# Substitutions in an antibody Fv against profilin

The target was profilin from Cyclophyllidea.

Target sequence (residues named without a prefix): MSWNEIVESILKYNGASCACLAGIDGNIWASSPDFKPTQAEILKMIKVASGTEAESFTVNGKKVITVKCGDNELSATGNDYAVDVRVLKTMVIITGNSKPKDIPGVNRLLATAGNAMAEHLSHSGY

Starting Fv (H: heavy, L: light, each numbered sequentially): VH: QVQLQQSGPRLVRPSQTLSLTCAISGDSISTLGALWSWIRQSPSRGLEWLGRTYYLLKWKNDYAVSVKSRITVNPDTSRNQFTLQLNSVTPEDTALYYCARTPVSPEFPGFKYWGQGTLVTVSS VL: QSALTQPASVSGSPGQSITISCTGTSSDVGRDFAATWYQQHPDKAPKVLLYGNSIRPSGVSSRFSGSKSGNTASLTISGLQAEDQADYHCSSYKTDSELVFGGGTKLTVL

Predicted complex (target, then binder):
Amino acid sequence: MSWNEIVESILKYNGASCACLAGIDGNIWASSPDFKPTQAEILKMIKVASGTEAESFTVNGKKVITVKCGDNELSATGNDYAVDVRVLKTMVIITGNSKPKDIPGVNRLLATAGNAMAEHLSHSGY
Amino acid sequence: QVQLQQSGPRLVRPSQTLSLTCAISGDSISTLGALWSWIRQSPSRGLEWLGRTYYLLKWKNDYAVSVKSRITVNPDTSRNQFTLQLNSVTPEDTALYYCARTPVSPEFPGFKYWGQGTLVTVSS
Amino acid sequence: QSALTQPASVSGSPGQSITISCTGTSSDVGRDFAATWYQQHPDKAPKVLLYGNSIRPSGVSSRFSGSKSGNTASLTISGLQAEDQADYHCSSYKTDSELVFGGGTKLTVL
Repeated sequence: MSWNEIVESILKYNGASCACLAGIDGNIWASSPDFKPTQAEILKMIKVASGTEAESFTVNGKKVITVKCGDNELSATGNDYAVDVRVLKTMVIITGNSKPKDIPGVNRLLATAGNAMAEHLSHSGY
Repeated sequence: QVQLQQSGPRLVRPSQTLSLTCAISGDSISTLGALWSWIRQSPSRGLEWLGRTYYLLKWKNDYAVSVKSRITVNPDTSRNQFTLQLNSVTPEDTALYYCARTPVSPEFPGFKYWGQGTLVTVSS
Repeated sequence: QSALTQPASVSGSPGQSITISCTGTSSDVGRDFAATWYQQHPDKAPKVLLYGNSIRPSGVSSRFSGSKSGNTASLTISGLQAEDQADYHCSSYKTDSELVFGGGTKLTVL
């Protein structure tokens, strides 16, 4: 299974329209088209997910507000993106929606995808 | 090229602490996503993963349940090395001990780099 | 006891195919069982052959292949050669923070 196929699997979850899989060093392994957070953005998301408080940050160049963070998990939303972030030992899983206002409860849907993929990949050694 | 060089005593008395060191060259111990593990091998138990240390904003550890009460794995960033301490050893801790590294890579979620191994005997 | 069960030994003749099994209990390895396979020659550290049940790292011969069915992962070695005589180990994560190994399988090439 390729990393692009894993991205495609994430995109089949309700509410998921974009995704990015990256190493914990912030380098992208695979992502959906037009969703390529920068290395600096990815490293910031890892830091916030670990519990370092930040009210806002950017994802793919667009502002988001932190909804919940800690224990290697982060949920955030803004006008242009909602994201769920899962930090594993060697990688990070970013699941998002590029039209979050169109889907009520989108962050909860993204969390379902994030939980499933984090469990699968952590048990595969990531 | 990453290389792991082990050092430490080969004979330890029961009830004492087994201490081993793994020196790293070709990479930094602080590399994000690198996992630095100790693994041992004996005829009776085969390979056993004991624990690891890794850096993610701070140093973190995970330990196998079977040794959790006795094990400490410590990084030493100034010497670019990490150590195993296993307390209160018995003859059942006699084994060939390896340090090993998992790289940050989509291709290798397993142990790609291993030290040379140190046979430790626990005996009076 | 190990959460992963392997046969203690297997044997085959040059040119044959052999298969080594690695079976986990459902409670210990969960639904997303993902085996990593290692080859170990005498007096050497283990070397990764496969991960994710079936994925070969660069530099590993295509004679090594893997599959999974339920809680059993399988390593198949086709076109058996004398240098394949070694110990073979499987591993999987028992939890996201605890790795376990099988008991190991000695392969003898006859």

All structures and outcomes described here were predicted by computation, and none was measured in an experiment.

## 1. H:G33W + L:A34T

H:G33W + L:A34T was predicted to bind far worse than the starting Fv, which remained the template. In CDR-H1, H:G33 had grazed I24, K89 and T90, while L:A34 in CDR-L1 had rested on S124. The variant could not be placed reliably, so crowding by the bulky tryptophan was only a possible cause.

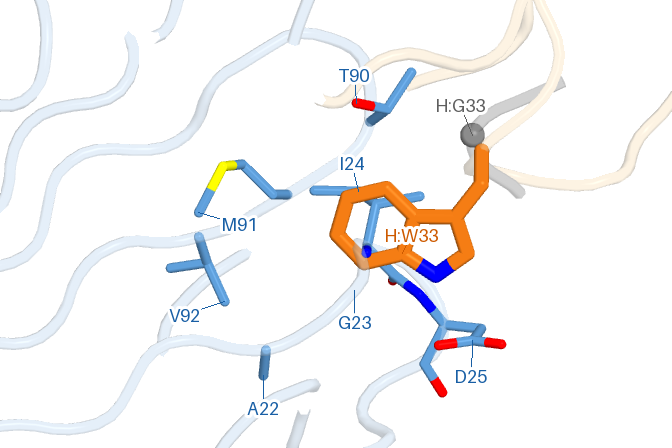
H:G33W is overlaid on the template's pose near I24 and T90, with the old residue gray, the new one orange and target residues blue. The close-ups each come from a single predicted structure, whose polar contacts are dashed; the text follows the consensus of the predictions, so the two can differ.

## 2. H:G33L + H:L56V

H:G33L + H:L56V was also predicted to bind far worse, and was dropped. No dependable complex emerged. Leucine added bulk at H:33, and valine shortened a CDR-H2 side chain that had packed against I24. Either could have spoiled the fit.

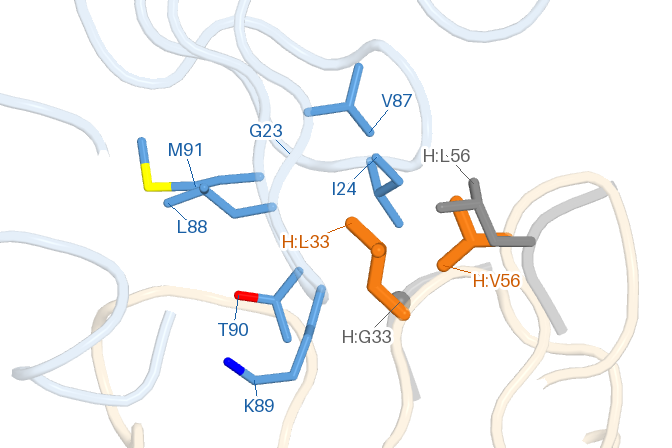
H:G33L and H:L56V are overlaid on the template's pose near I24, V87 and K89.

## 3. H:P106W + L:D32N

With H:P106W + L:D32N, predicted binding was much worse, and the template stayed. In CDR-H3, H:P106 had lain against W3 and W29, its backbone hydrogen-bonded to Y126. Proline sits well on aromatic rings, and losing that fit may have outweighed any relief from removing the charge of L:D32 near E119. The new pose was too uncertain to tell.

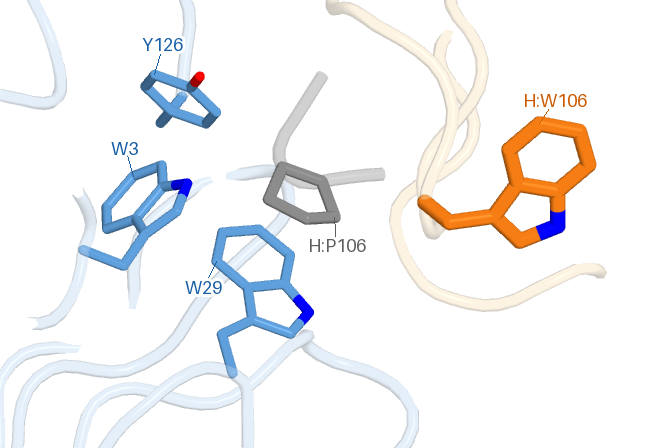
H:P106W is overlaid on the template's pose beside W3, W29 and Y126.

## 4. H:R52Y + L:Y51D

H:R52Y + L:Y51D was predicted to bind far better and became the template. Tyrosine at H:52 kept the packing on K89 without arginine's like charge, while framework position L:51 gave up a faint contact with Y126. Elsewhere, H:L57 gained I46, L:A34 left S124, and H:P106 lost its hydrogen bond to Y126. Neither substitution could be credited alone.

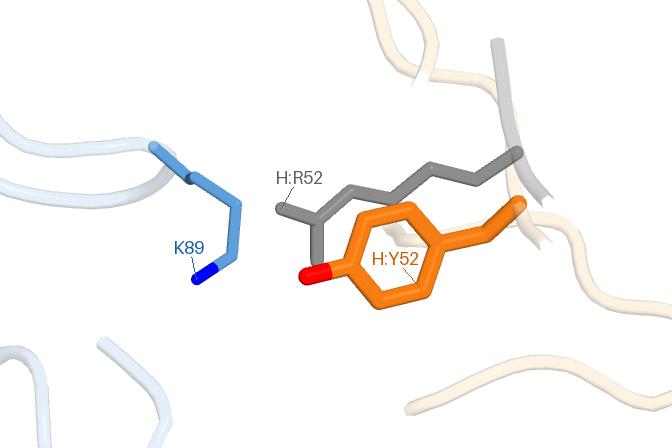
H:R52Y is shown beside K89.

## 5. H:Y52R + L:D96P

The pair H:Y52R + L:D96P was predicted to bind far worse and was set aside. It restored a positive charge at the position facing K89 and put proline into CDR-L3, where L:D96 had no stable target contact in this template. Without a credible pose, the cause stayed unclear.

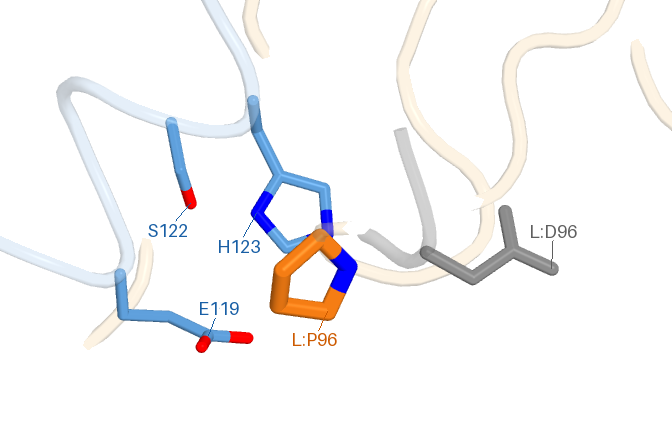
L:D96P is shown with E119, S122 and H123.

## 6. H:Y52R + H:S105G

H:Y52R + H:S105G was predicted to bind better, and both substitutions were carried forward. Arginine packed on K89, as tyrosine had, despite the like charge. Glycine only brushed W29, against which serine had packed. These contacts did not explain the gain, though glycine's backbone freedom might have helped CDR-H3 settle.

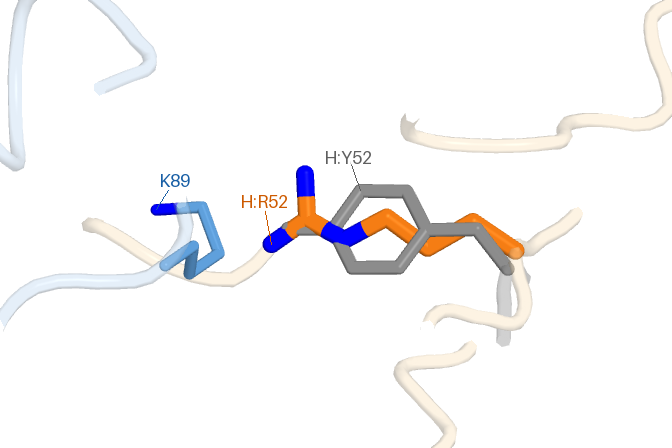
H:Y52R is shown next to K89.

## 7. H:L56T + L:D96L

For H:L56T + L:D96L, the prediction was far worse binding, so the template was retained. H:L56 had covered I24 and V87, whereas the smaller, polar threonine merely skimmed K89. Leucine at L:96 kept S122 and added H123, but lost the backbone hydrogen bond that aspartate made to K89 in this template.

H:F108 also came off Y126, although L:D51 gained a hydrogen bond to it and L:A34 regained S124. The lost hydrophobic packing plausibly contributed to the decline.

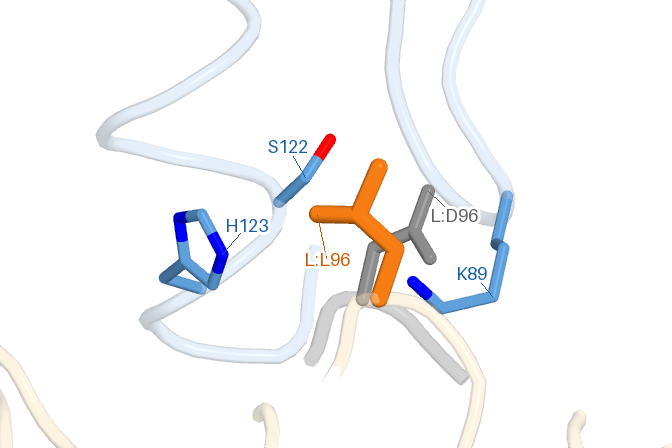
L:D96L is shown with K89, S122 and H123.

## 8. H:L32G + L:D96P

H:L32G + L:D96P was predicted to bind better and took over as the template. Glycine surrendered leucine's packing on I24 and D25, keeping only a light touch on I24. Proline preserved the backbone hydrogen bond to K89 and the contact with S122, and added H123.

Its ring may have steadied CDR-L3. Yet proline had also accompanied H:R52 in variant 5, suggesting that its value depended on the other loops.

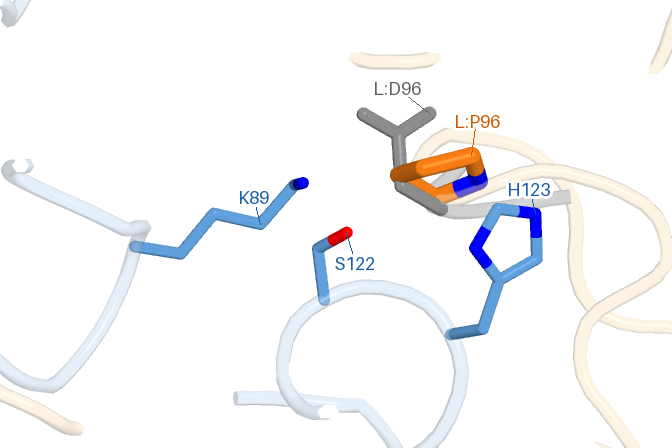
L:D96P is shown beside K89, S122 and H123.

## 9. H:P109Y + L:P96N

Far worse binding was predicted for H:P109Y + L:P96N, which was discarded. H:P109 had fitted against G125 and Y126 at the end of the target chain, and L:P96 against S122 and H123. Replacing both prolines may have loosened two loops, but there was no trustworthy structure to check.

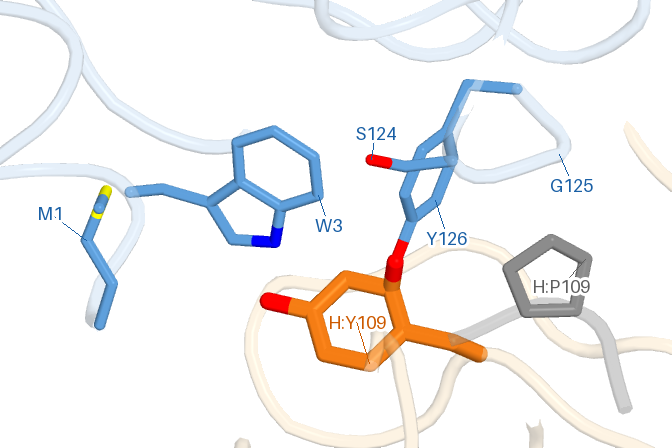
H:P109Y is shown near W3, G125 and Y126.

## 10. H:G33L + H:E107V

H:G33L + H:E107V was predicted to bind worse and was not kept. Leucine reached D25, where glycine had grazed I24 and T90. At H:107, a faint contact with Y126 became a backbone hydrogen bond.

K89 gained a hydrogen bond with H:Y54 and a salt bridge with H:D62, and H:V104 met I24. However, L:P96 lost its bond to K89 and H:F108 left S124. The new contacts apparently did not repay the rearrangement.

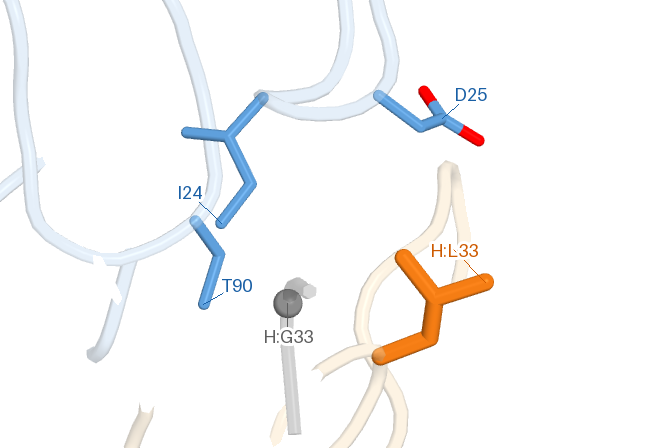
H:G33L is shown with I24, D25 and T90.

## 11. H:P109W + L:T95Y

The variant H:P109W + L:T95Y was predicted to bind much worse, leaving the template unchanged. Tryptophan held Y126 but lost G125, while tyrosine turned a marginal touch on H123 into packing on S122 and H123.

H:D62 gained a salt bridge to K89, and L:R31 reached E119 and H123. Meanwhile, H:R52 lost its packing on K89, H:P106 on W3 and H:F108 on S124, suggesting that the larger rings had shifted the interface.

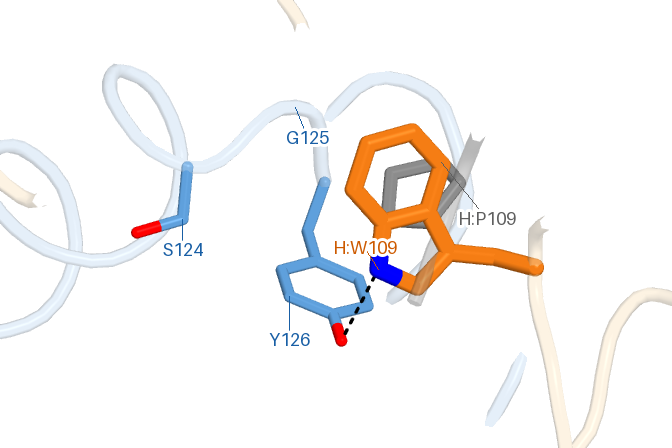
H:P109W is shown beside S124, G125 and Y126.

## 12. H:P109W + L:Y93L

H:P109W + L:Y93L was likewise predicted to bind far worse and was rejected. Its pose was unresolved. In the template, L:Y93 had spanned H123, S124 and G125, a surface that leucine might cover less well. Every aromatic replacement of H:P109 had now fared poorly, hinting at limited room, although none was tried alone.

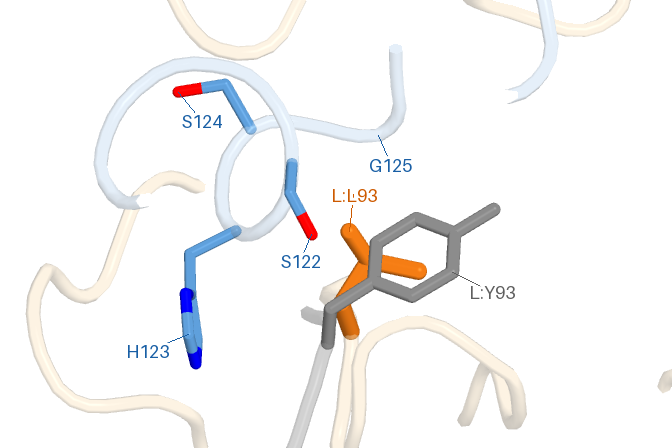
L:Y93L is shown with H123, S124 and G125.

## 13. H:Y54E + L:D32L

With H:Y54E + L:D32L, the Fv was predicted to bind far worse, and the template stood. H:Y54 had packed on K89, and L:D32 had both packed on and hydrogen-bonded to H120, despite nearby E119. These interactions may have mattered more than better charge matching, though the variant gave no reliable complex.

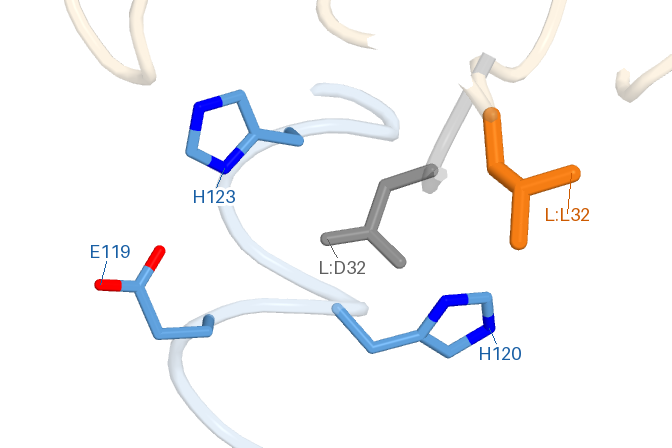
L:D32L is overlaid on the template's pose near E119, H120 and H123.

## 14. H:F108Y + L:T95I

H:F108Y + L:T95I was predicted to bind about as well as the template, which was kept. Tyrosine stayed on Y126 but lost S124, and the backbones of H:Y108 and H:E107 gained hydrogen bonds to Y126. Isoleucine, like threonine, scarcely met H123. Gains and losses may have cancelled.

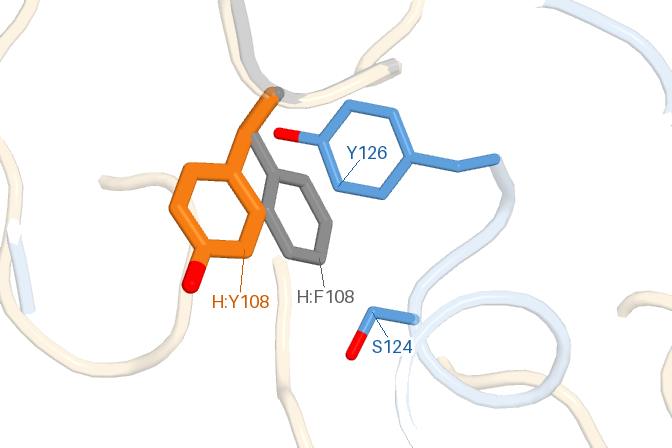
H:F108Y is shown beside S124 and Y126.

## 15. H:G32A + H:R52K

H:G32A + H:R52K left predicted binding essentially unchanged and was not adopted. Alanine rested on D25, whereas glycine had brushed I24. Lysine reproduced both arginine's packing on K89 and its like charge, consistent with a conservative exchange.

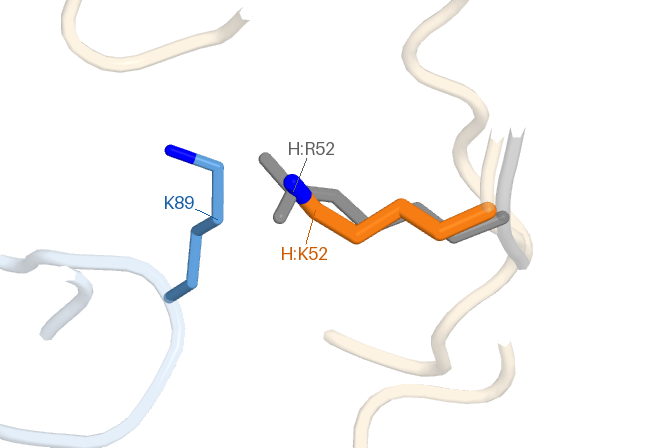
H:R52K is shown next to K89.

## The resulting design

Variant 8 was the best overall and was predicted to bind far better than the starting Fv. It carried H:L32G + H:S105G + L:Y51D + L:D96P, and its interface was modelled with confidence.

Final Fv: VH: QVQLQQSGPRLVRPSQTLSLTCAISGDSISTGGALWSWIRQSPSRGLEWLGRTYYLLKWKNDYAVSVKSRITVNPDTSRNQFTLQLNSVTPEDTALYYCARTPVGPEFPGFKYWGQGTLVTVSS VL: QSALTQPASVSGSPGQSITISCTGTSSDVGRDFAATWYQQHPDKAPKVLLDGNSIRPSGVSSRFSGSKSGNTASLTISGLQAEDQADYHCSSYKTPSELVFGGGTKLTVL

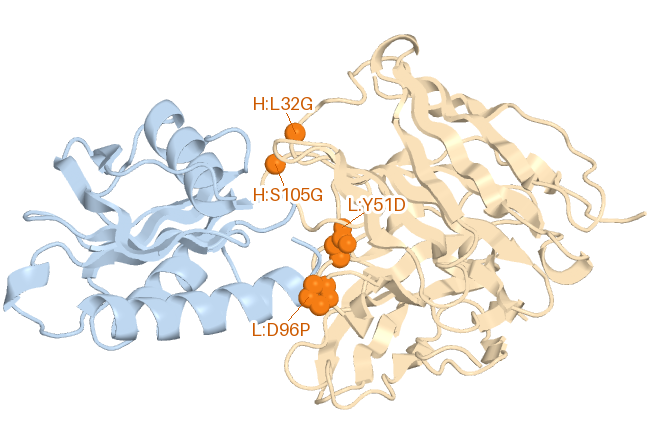
The whole final complex is shown with profilin pale blue, the Fv pale orange and side chains that differ from the start as orange spheres.

## What this target wants from a binder

The predictions favored close-fitting rings around the end of the target chain: H:F108, H:P109 and L:Y93 together covered H123 through Y126. Compact prolines also suited H:106, against W3 and W29, and, in the final background, L:96, against S122 and H123. Leucines at H:56 and H:57 supplied hydrophobic packing on I24, V87, I46 and K47.

H:L35, H:R52 and H:Y54 packed around K89, which also hydrogen-bonded to the L:96 backbone. Charge alone was a poor guide: tyrosine, arginine and lysine were each accommodated at H:52, and L:D32 bonded to H120 despite neighboring E119.

The predictions also favored small residues at H:32, H:33 and H:105. They argued against bulk at H:33, large aromatics at H:106 or H:109, shorter side chains at H:56, and removing the rings of H:Y54 or L:Y93. Because substitutions always came in pairs, each of these preferences remained an inference.